# Shaping a minibinder for a YbaB/EbfC protein

The target is a YbaB/EbfC family nucleoid-associated protein from an unclassified Actinomadura.

Target sequence: MPKSWSMKMSNSDEIADSVRALGNLVDSLQAETKKVAANARQNIDRSIEIEIRGGLGTVEVNGLGQLRQIHLDPRRIRRCSAEEFGRELVRAVNAAAEAARSSLRLPAHGASAGNSSLSTRKHQARGR

Starting minibinder: MDLAILLPYNKAYILVNYSLEDEDDVTIEILYADNEEEAKRIVLEFVKDNPNFKRYVLVEVNDDGTAKGVFVVWDDDDDDD

Modelled complex:
Amino acid sequence: MPKSWSMKMSNSDEIADSVRALGNLVDSLQAETKKVAANARQNIDRSIEIEIRGGLGTVEVNGLGQLRQIHLDPRRIRRCSAEEFGRELVRAVNAAAEAARSSLRLPAHGASAGNSSLSTRKHQARGR
Amino acid sequence: MDLAILLPYNKAYILVNYSLEDEDDVTIEILYADNEEEAKRIVLEFVKDNPNFKRYVLVEVNDDGTAKGVFVVWDDDDDDD
């Protein structure tokens, strides 16, 4: 709560105080927006790669789970049936989405979030 | 009215195309359709207009980034000599 609002001033001074208070609110909202944007940028800059089984390729998503790229090995994908390839692609996309969801970094107010997080350059397979 | 934006039927599909002319040419496209049947219909119309494709796979992607198993298989290699 602002404590300084007890000062008495003329009408133009009251308007100036109100404009100053709105400016402070705008500054606070802008700072919070910058924090959210920086966190989103950190997650967008992450790369999570999941191999498609059988050496068929890789799926790359960002830390938000958005598809960035799919790389395919043309020779290998012609060796399997289209049904098998499609099944393996679905598995890889879902694994990438789950990995992104599991590694998602939120703007944290808690102190120890970093202690439980592993290096996020790649997923780590651990027992639950 | 923009009812199409409000409908959950506008889904994204990953379409993988196999070229007949260049065995190393495999392409990936995003297709938007209301449902699986419409997506298959669009692909079949595309195949009619582009006889260079013999095989393709279609995967439905939900709004949350997860995928359902939706497969459209067009494989004409069995009928070649």
């Amino acid at each position: 709560m602002p404590k300084s609002w007890s000062m008495k001033m003329s009408n133009s001074d009251e308007i100036a105080d109100s404009v100053r208070a709105l400016g402070n609110l705008v500054d606070s909202l802008q700072a919070e927006t910058k924090k959210v944007a920086a966190n989103a940028r950190q997650n967008i800059d992450r790369s999570i790669e999941i191999e498609i089984r059988g050496g068929l390729g890789t799926v790359e998503v960002n830390g938000l789970g958005q598809l960035r790229q799919i790389h395919l090995d043309p020779r290998r994908i012609r060796r399997c049936s289209a049904e098998e390839f499609g099944r393996e692609l679905v598995r890889a996309v879902n694994a990438a989405a789950e990995a992104a969801r599991s590694s998602l970094r939120l703007p944290a107010h808690g102190a120890s979030a970093g202690n439980s997080s592993l290096s996020t350059r790649k997923h780590q397979a651990r027992g639950r | 009215m923009d009812l199409a934006i409000l409908l959950p039927y506008n889904k994204a599909y990953i379409l993988v195309n196999y070229s007949l002319e260049d065995e190393d040419d495999v392409t990936i496209e995003i297709l938007y359709a209301d449902n699986e049947e419409e997506a298959k219909r669009i692909v079949l119309e595309f195949v009619k207009d582009n006889p260079n494709f013999k095989r393709y796979v279609l995967v439905e992607v939900n709004d949350d980034g997860t995928a359902k198993g939706v497969f459209v298989v067009w494989d004409d290699d069995d009928d070649d000599d």

All structures and outcomes here come from computation, and none from experiment.

## The fourth and fifth binder strands

Q: What does D22->Y/R55->W do to the starting design?

A: It gives a poorer predicted binder. The binder's loop residue D22 only grazes the target's R78, while R55, on the fourth strand, rests against the target's A82. With both charges replaced by aromatic rings, the model cannot place the binder reliably. Crowding is plausible, though either mutation could be responsible. The starting design remains the incumbent.

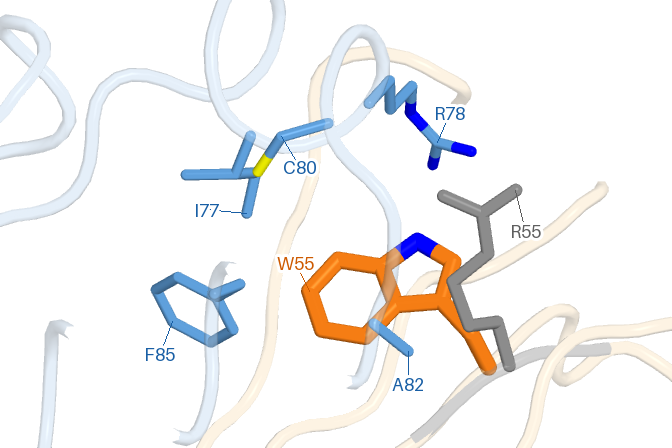
R55->W overlaid on the earlier pose near target R78, C80 and A82, with the old side chain gray, the new one orange and target residues blue. In every panel, a dashed line is a polar contact in that particular model; the description keeps to bonds found in a majority of the models.

Q: How does G65->N/K68->R/D80->L fare?

A: This candidate comes out ahead in the prediction and becomes the incumbent. On the fifth strand, the binder's G65 merely brushes the target's V93 and A97. Asparagine brings an amide that hydrogen-bonds to the backbone of target L64, and it leans against the target's own G65. Binder position 68 keeps its faint contact with target V90, and position 80 has no lasting contact. N65 is the likeliest contributor, but it is not tested alone.

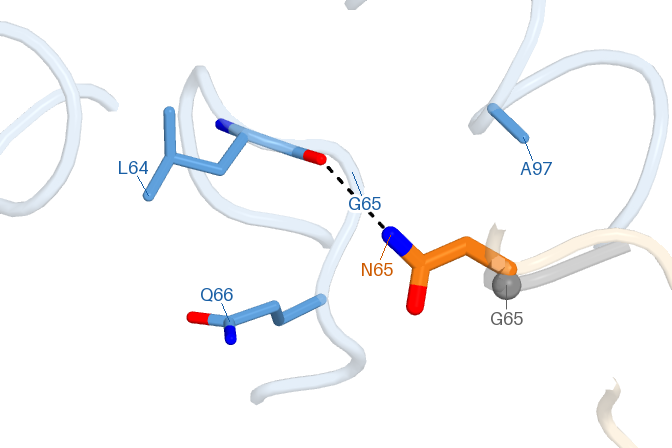
G65->N beside the target's L64, G65 and Q66.

## Around the target's R75 and R78

Q: What happens with the single mutation L20->V?

A: It is a predicted loss. The binder's L20 sits in a loop, where it lies against target R78 and hydrogen-bonds to it through the backbone. Valine keeps the bond but loses the packing, and the binder's E23 also stops packing against R78. Leucine's extra reach probably helps hold the long arginine side chain against this loop.

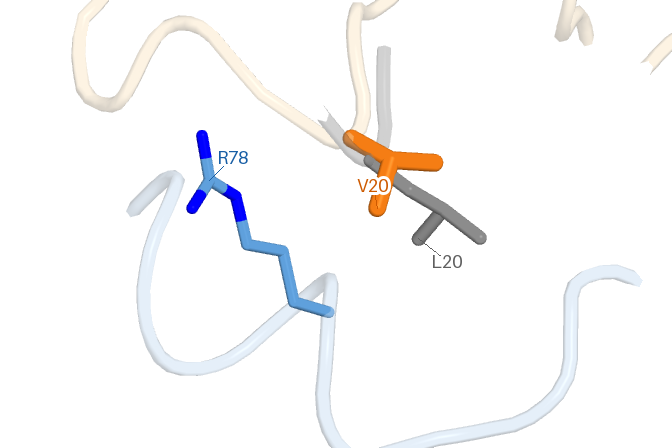
L20->V next to the target's R78.

Q: Where does L3->T/V26->T/R55->M/V72->S land?

A: It underperforms in silico, with no dependable binding arrangement. In the incumbent, V26 meets the target's P74 and I77, V72 meets its A82, and R55 hydrogen-bonds to the backbone of its C80. L3 has no consistent partner. The candidate puts hydroxyl groups at two nonpolar contacts and removes a hydrogen-bond donor, any of which could be costly.

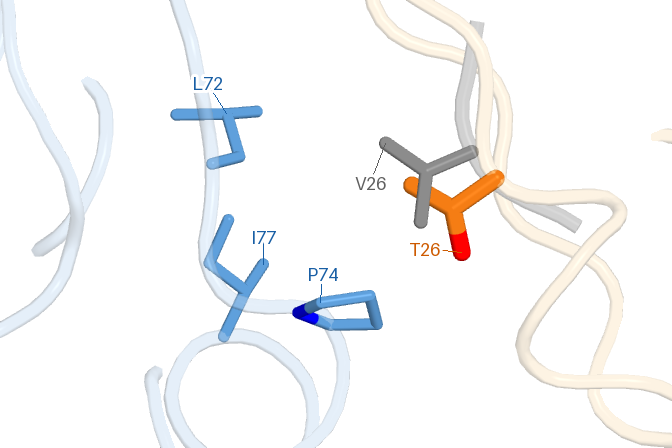
V26->T near the target's L72, P74 and I77.

Q: What about E23->D/R55->Y/N65->V/R68->K?

A: The result is a much poorer predicted binder, which the model cannot dock with confidence. The incumbent's E23 forms salt bridges with target R75 and R78, and aspartate offers the same charge with less reach. The binder also gives up the R55 and N65 side chains that bond to the target's backbone, while R68 had only a marginal contact. Several polar anchors change together, so the cause stays open.

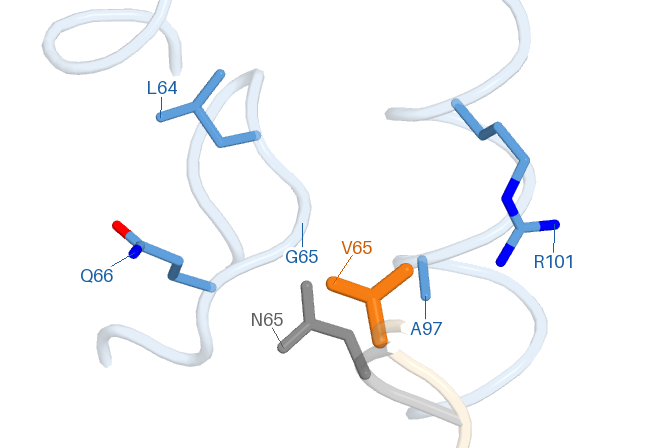
N65->V by the target's L64, G65 and Q66.

## The nonpolar face and its rim

Q: How does the design respond to L6->V/I14->K?

A: It falls far behind in the prediction and loses any well-defined placement. The binder's I14, on the second strand, nestles against target L67 and I70, whereas L6 has no persistent contact at this stage. Burying a charged lysine against those hydrocarbon side chains is the likelier problem, although shortening L6 may also matter.

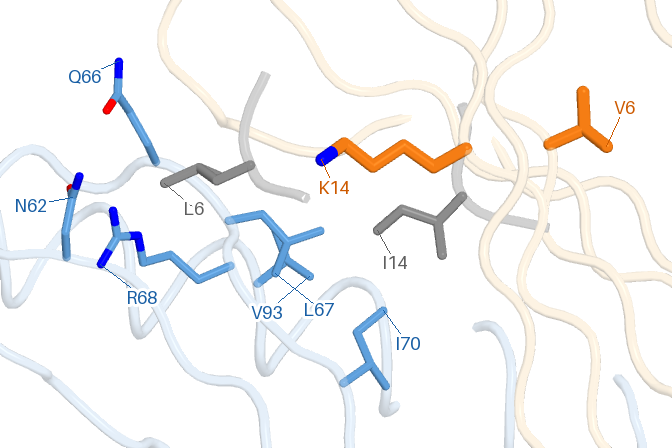
I14->K and L6->V near the target's L67, R68 and I70.

Q: What comes of E23->M/R55->T/R68->Y?

A: The combination is computed to be unfavorable. The binder's M23 still lies along target R78 but, being uncharged, forms no salt bridges. T55 gives up the bond to the backbone of target C80 and just skims A82, while Y68 stays at the fringe of target V90. The binder shifts, adding contacts from its N65, A67 and V70 to target Q66, V90 and G86, respectively. That extra packing apparently cannot repay the lost polar interactions.

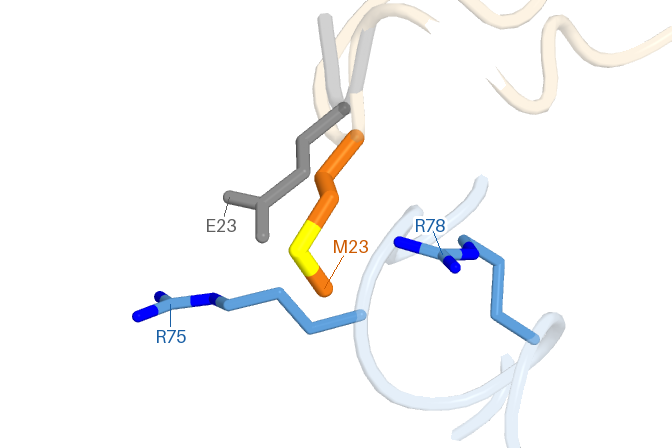
E23->M by target R75 and R78, with the old binder overlaid on the new pose.

Q: What is the effect of I14->Y/Y18->D/V26->L/W74->V?

A: A large predicted loss, with no trustworthy pose. All four binder positions touch nonpolar parts of the target: I14 at L67 and I70, Y18 at I77 and F85, V26 at P74 and I77, and W74 at A82. Two side chains grow, one shrinks, and a ring gives way to a charge. The fit probably suffers, but no single mutation can be blamed.

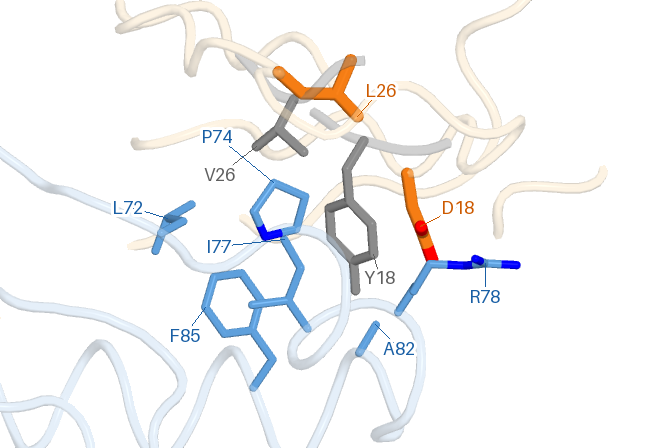
V26->L and Y18->D overlaid on the earlier pose near target P74, I77 and F85.

Q: How does E23->A/T66->N compare with the incumbent?

A: It is a far poorer predicted binder, and its position on the target becomes uncertain. Alanine at binder position 23 cannot pair with target R75 or R78, whereas T66 had only a glancing contact with target N94. Aspartate, methionine and alanine have now each replaced E23 in a losing candidate. This suggests that both length and charge matter, though other mutations accompany each one.

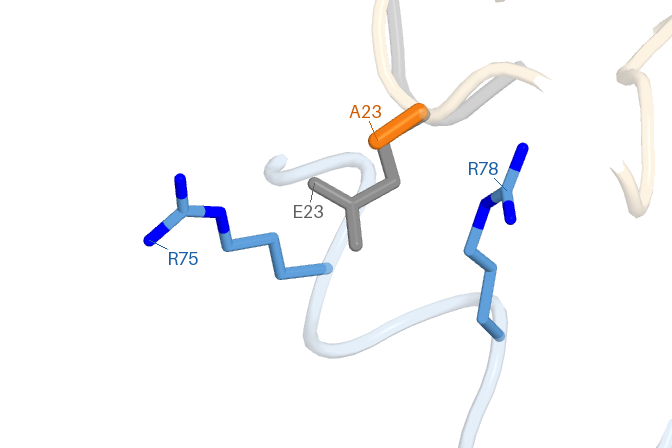
E23->A facing the target's R75 and R78.

Q: And P8->L/Y9->M/G69->A?

A: This candidate underperforms badly in silico and yields no convincing complex. The binder's P8 and Y9 lie in a loop without regular target contacts, and its G69 sits just within reach of target V90. These contacts explain little. Alanine's methyl group might crowd the target's helix, or losing proline might reshape the loop.

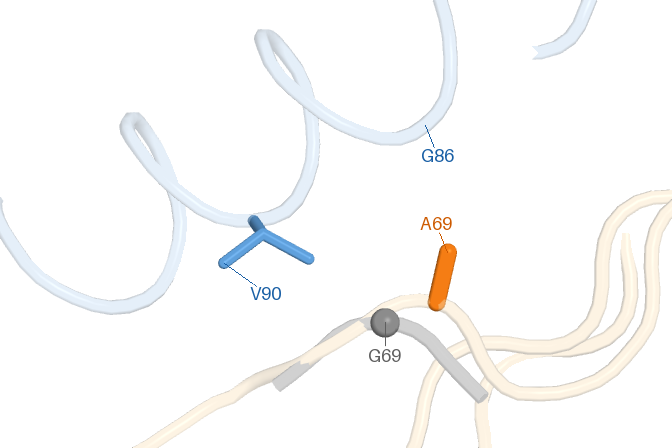
G69->A opposite the target's G86 and V90.

## The binder's ends and the interface edges

Q: What does L3->Y/L80->D change?

A: It comes out behind in the prediction. Neither binder position, one on the first strand and one in the tail, holds a stable contact before or after. The binder nevertheless shifts, and its V26 loses touch with target I77. Any effect seems indirect.

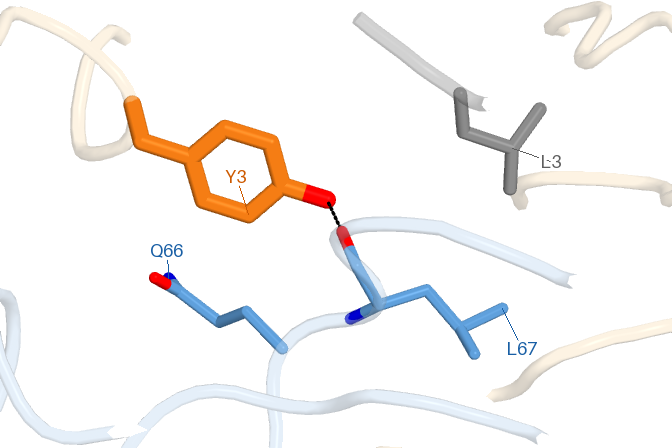
L3->Y near target Q66 and L67, with the old binder overlaid on the new pose.

Q: How does D2->N/D81->N turn out?

A: It is a predicted gain and takes over as the incumbent. Each mutation swaps a negative charge for a neutral amide near one end of the binder. Neither site engages the target consistently in this comparison, so contacts offer no explanation. Reduced repulsion within this very acidic binder is one possibility.

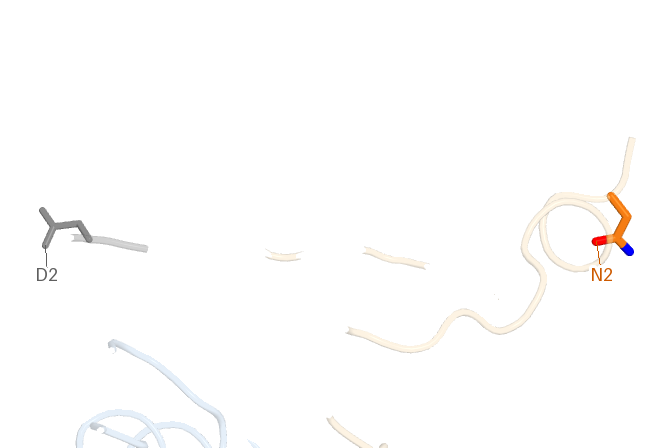
D2->N with the old binder overlaid on the new pose and no target residue close enough to draw.

Q: What happens with N65->G/R68->K/W74->Y?

A: The set is computed to be strongly unfavorable, leaving the binding arrangement unresolved. The incumbent's N65 hydrogen-bonds to the backbone of target L64 and G65 and contacts Q66, and glycine has no side chain to do that work. The binder's R68 only brushes target V90, and W74 rests on target A82. The result fits a useful role for N65, although both candidates that remove it also carry R68->K.

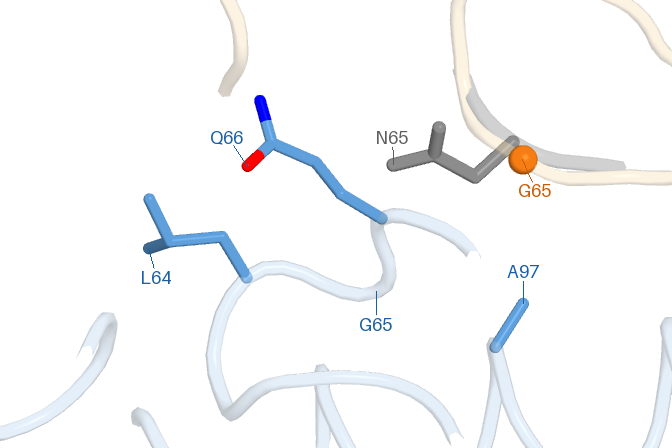
N65->G alongside the target's L64, G65 and Q66.

Q: What does Y56->W do alone?

A: It outperforms the incumbent in silico and replaces it. Neither ring at this position on the binder's fourth strand makes sustained contact with the target, but the binder's E23 gains packing against target R75. The larger ring may settle the binder's own fold, though the contacts do not establish a mechanism.

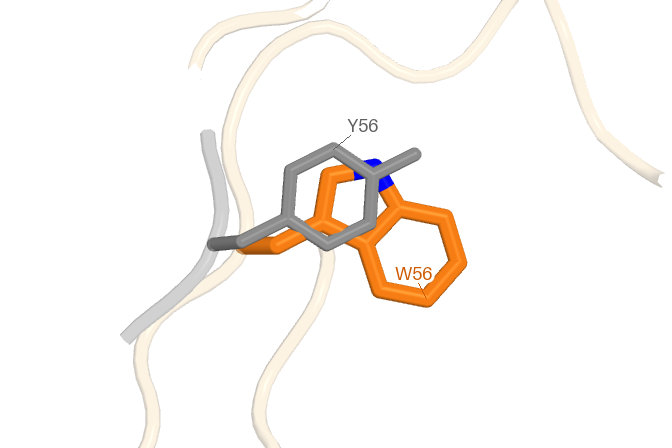
Y56->W, with no target residue near enough to be shown.

Q: Where does M1->S/E21->S leave the design?

A: Far behind in the prediction. Neither the binder's first residue nor its loop position 21 has a lasting target contact, with the old or new side chain. Elsewhere, the binder's V72 loses contact with target E83. Removing a negative charge near target R78 could contribute, but the contacts do not account for so large a drop.

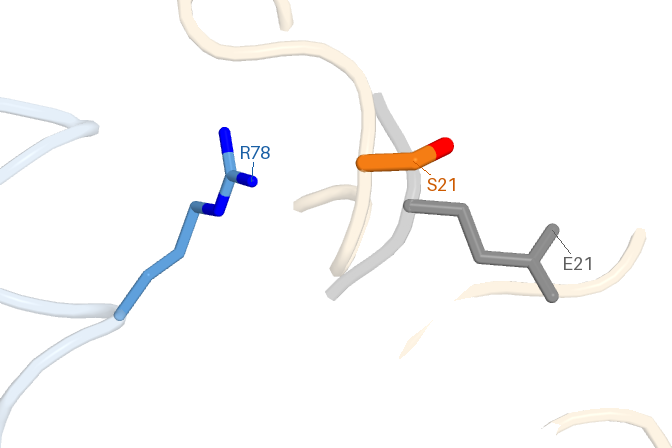
E21->S in the vicinity of the target's R78.

Q: How does M1->S/Y18->W/A33->K/W74->Q perform?

A: It is a better predicted binder and becomes the incumbent. The binder's W18 keeps tyrosine's contacts with target I77, R78 and F85, and its broader ring also reaches S81 and A82. Q74 retains the contact with target A82, adds S81, and hydrogen-bonds to the A82 backbone. Binder positions 1 and 33 have no steady partners, and I14 loses contact with target L67. W18 and Q74 plausibly drive the gain, but neither is isolated. M1->S now appears in both a gain and a loss, so its own effect is unclear.

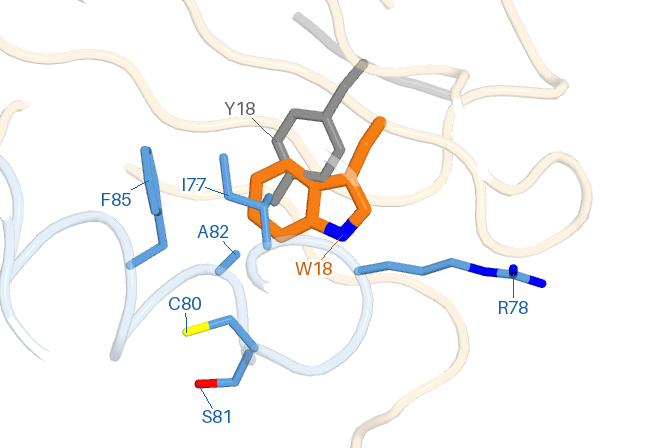
Y18->W among the target's I77, R78, S81, A82 and F85.

## The whole interface

That candidate is the best overall, and a far better predicted binder than the start. It carries M1->S/D2->N/Y18->W/A33->K/Y56->W/G65->N/K68->R/W74->Q/D80->L/D81->N.

Final minibinder: SNLAILLPYNKAYILVNWSLEDEDDVTIEILYKDNEEEAKRIVLEFVKDNPNFKRWVLVEVNDDNTARGVFVVQDDDDDLN

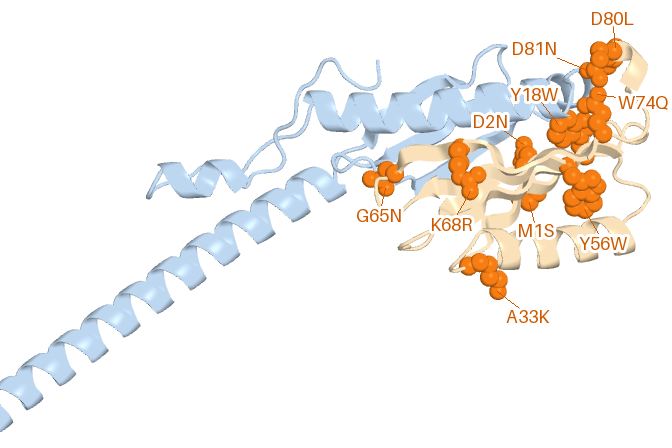
The final complex, with the target pale blue, the binder pale orange and side chains that differ from the start as orange spheres.

In the final, confidently modelled complex, the binder's N2, A4 and L6 pair backbone to backbone with target L72, I70 and R68. The start lacks this strand pairing, which cannot be traced to any one mutation.

The predictions favor a nonpolar center. The binder's I14, V16, V26 and I28 cover target I70, L72, P74, I77 and F85, while its V57, V59, A67 and V72 meet the helix bearing A82, F85, V90 and V93. A broad aromatic ring at binder position 18 spans target I77 to F85.

At the rim, they favor leucine at binder position 20 beside target R78, glutamate at 23 for target R75, and amides at 65 and 74 that reach exposed target backbone. Arginine at 55 is worth keeping, and tryptophan at 56 appears to help indirectly.

The predictions argue against shortening L20 to valine. More tentatively, since these mutations come in groups, they also discourage putting charges or hydroxyls in the nonpolar center, shortening or neutralizing E23, replacing R55, and removing the amide at binder position 65.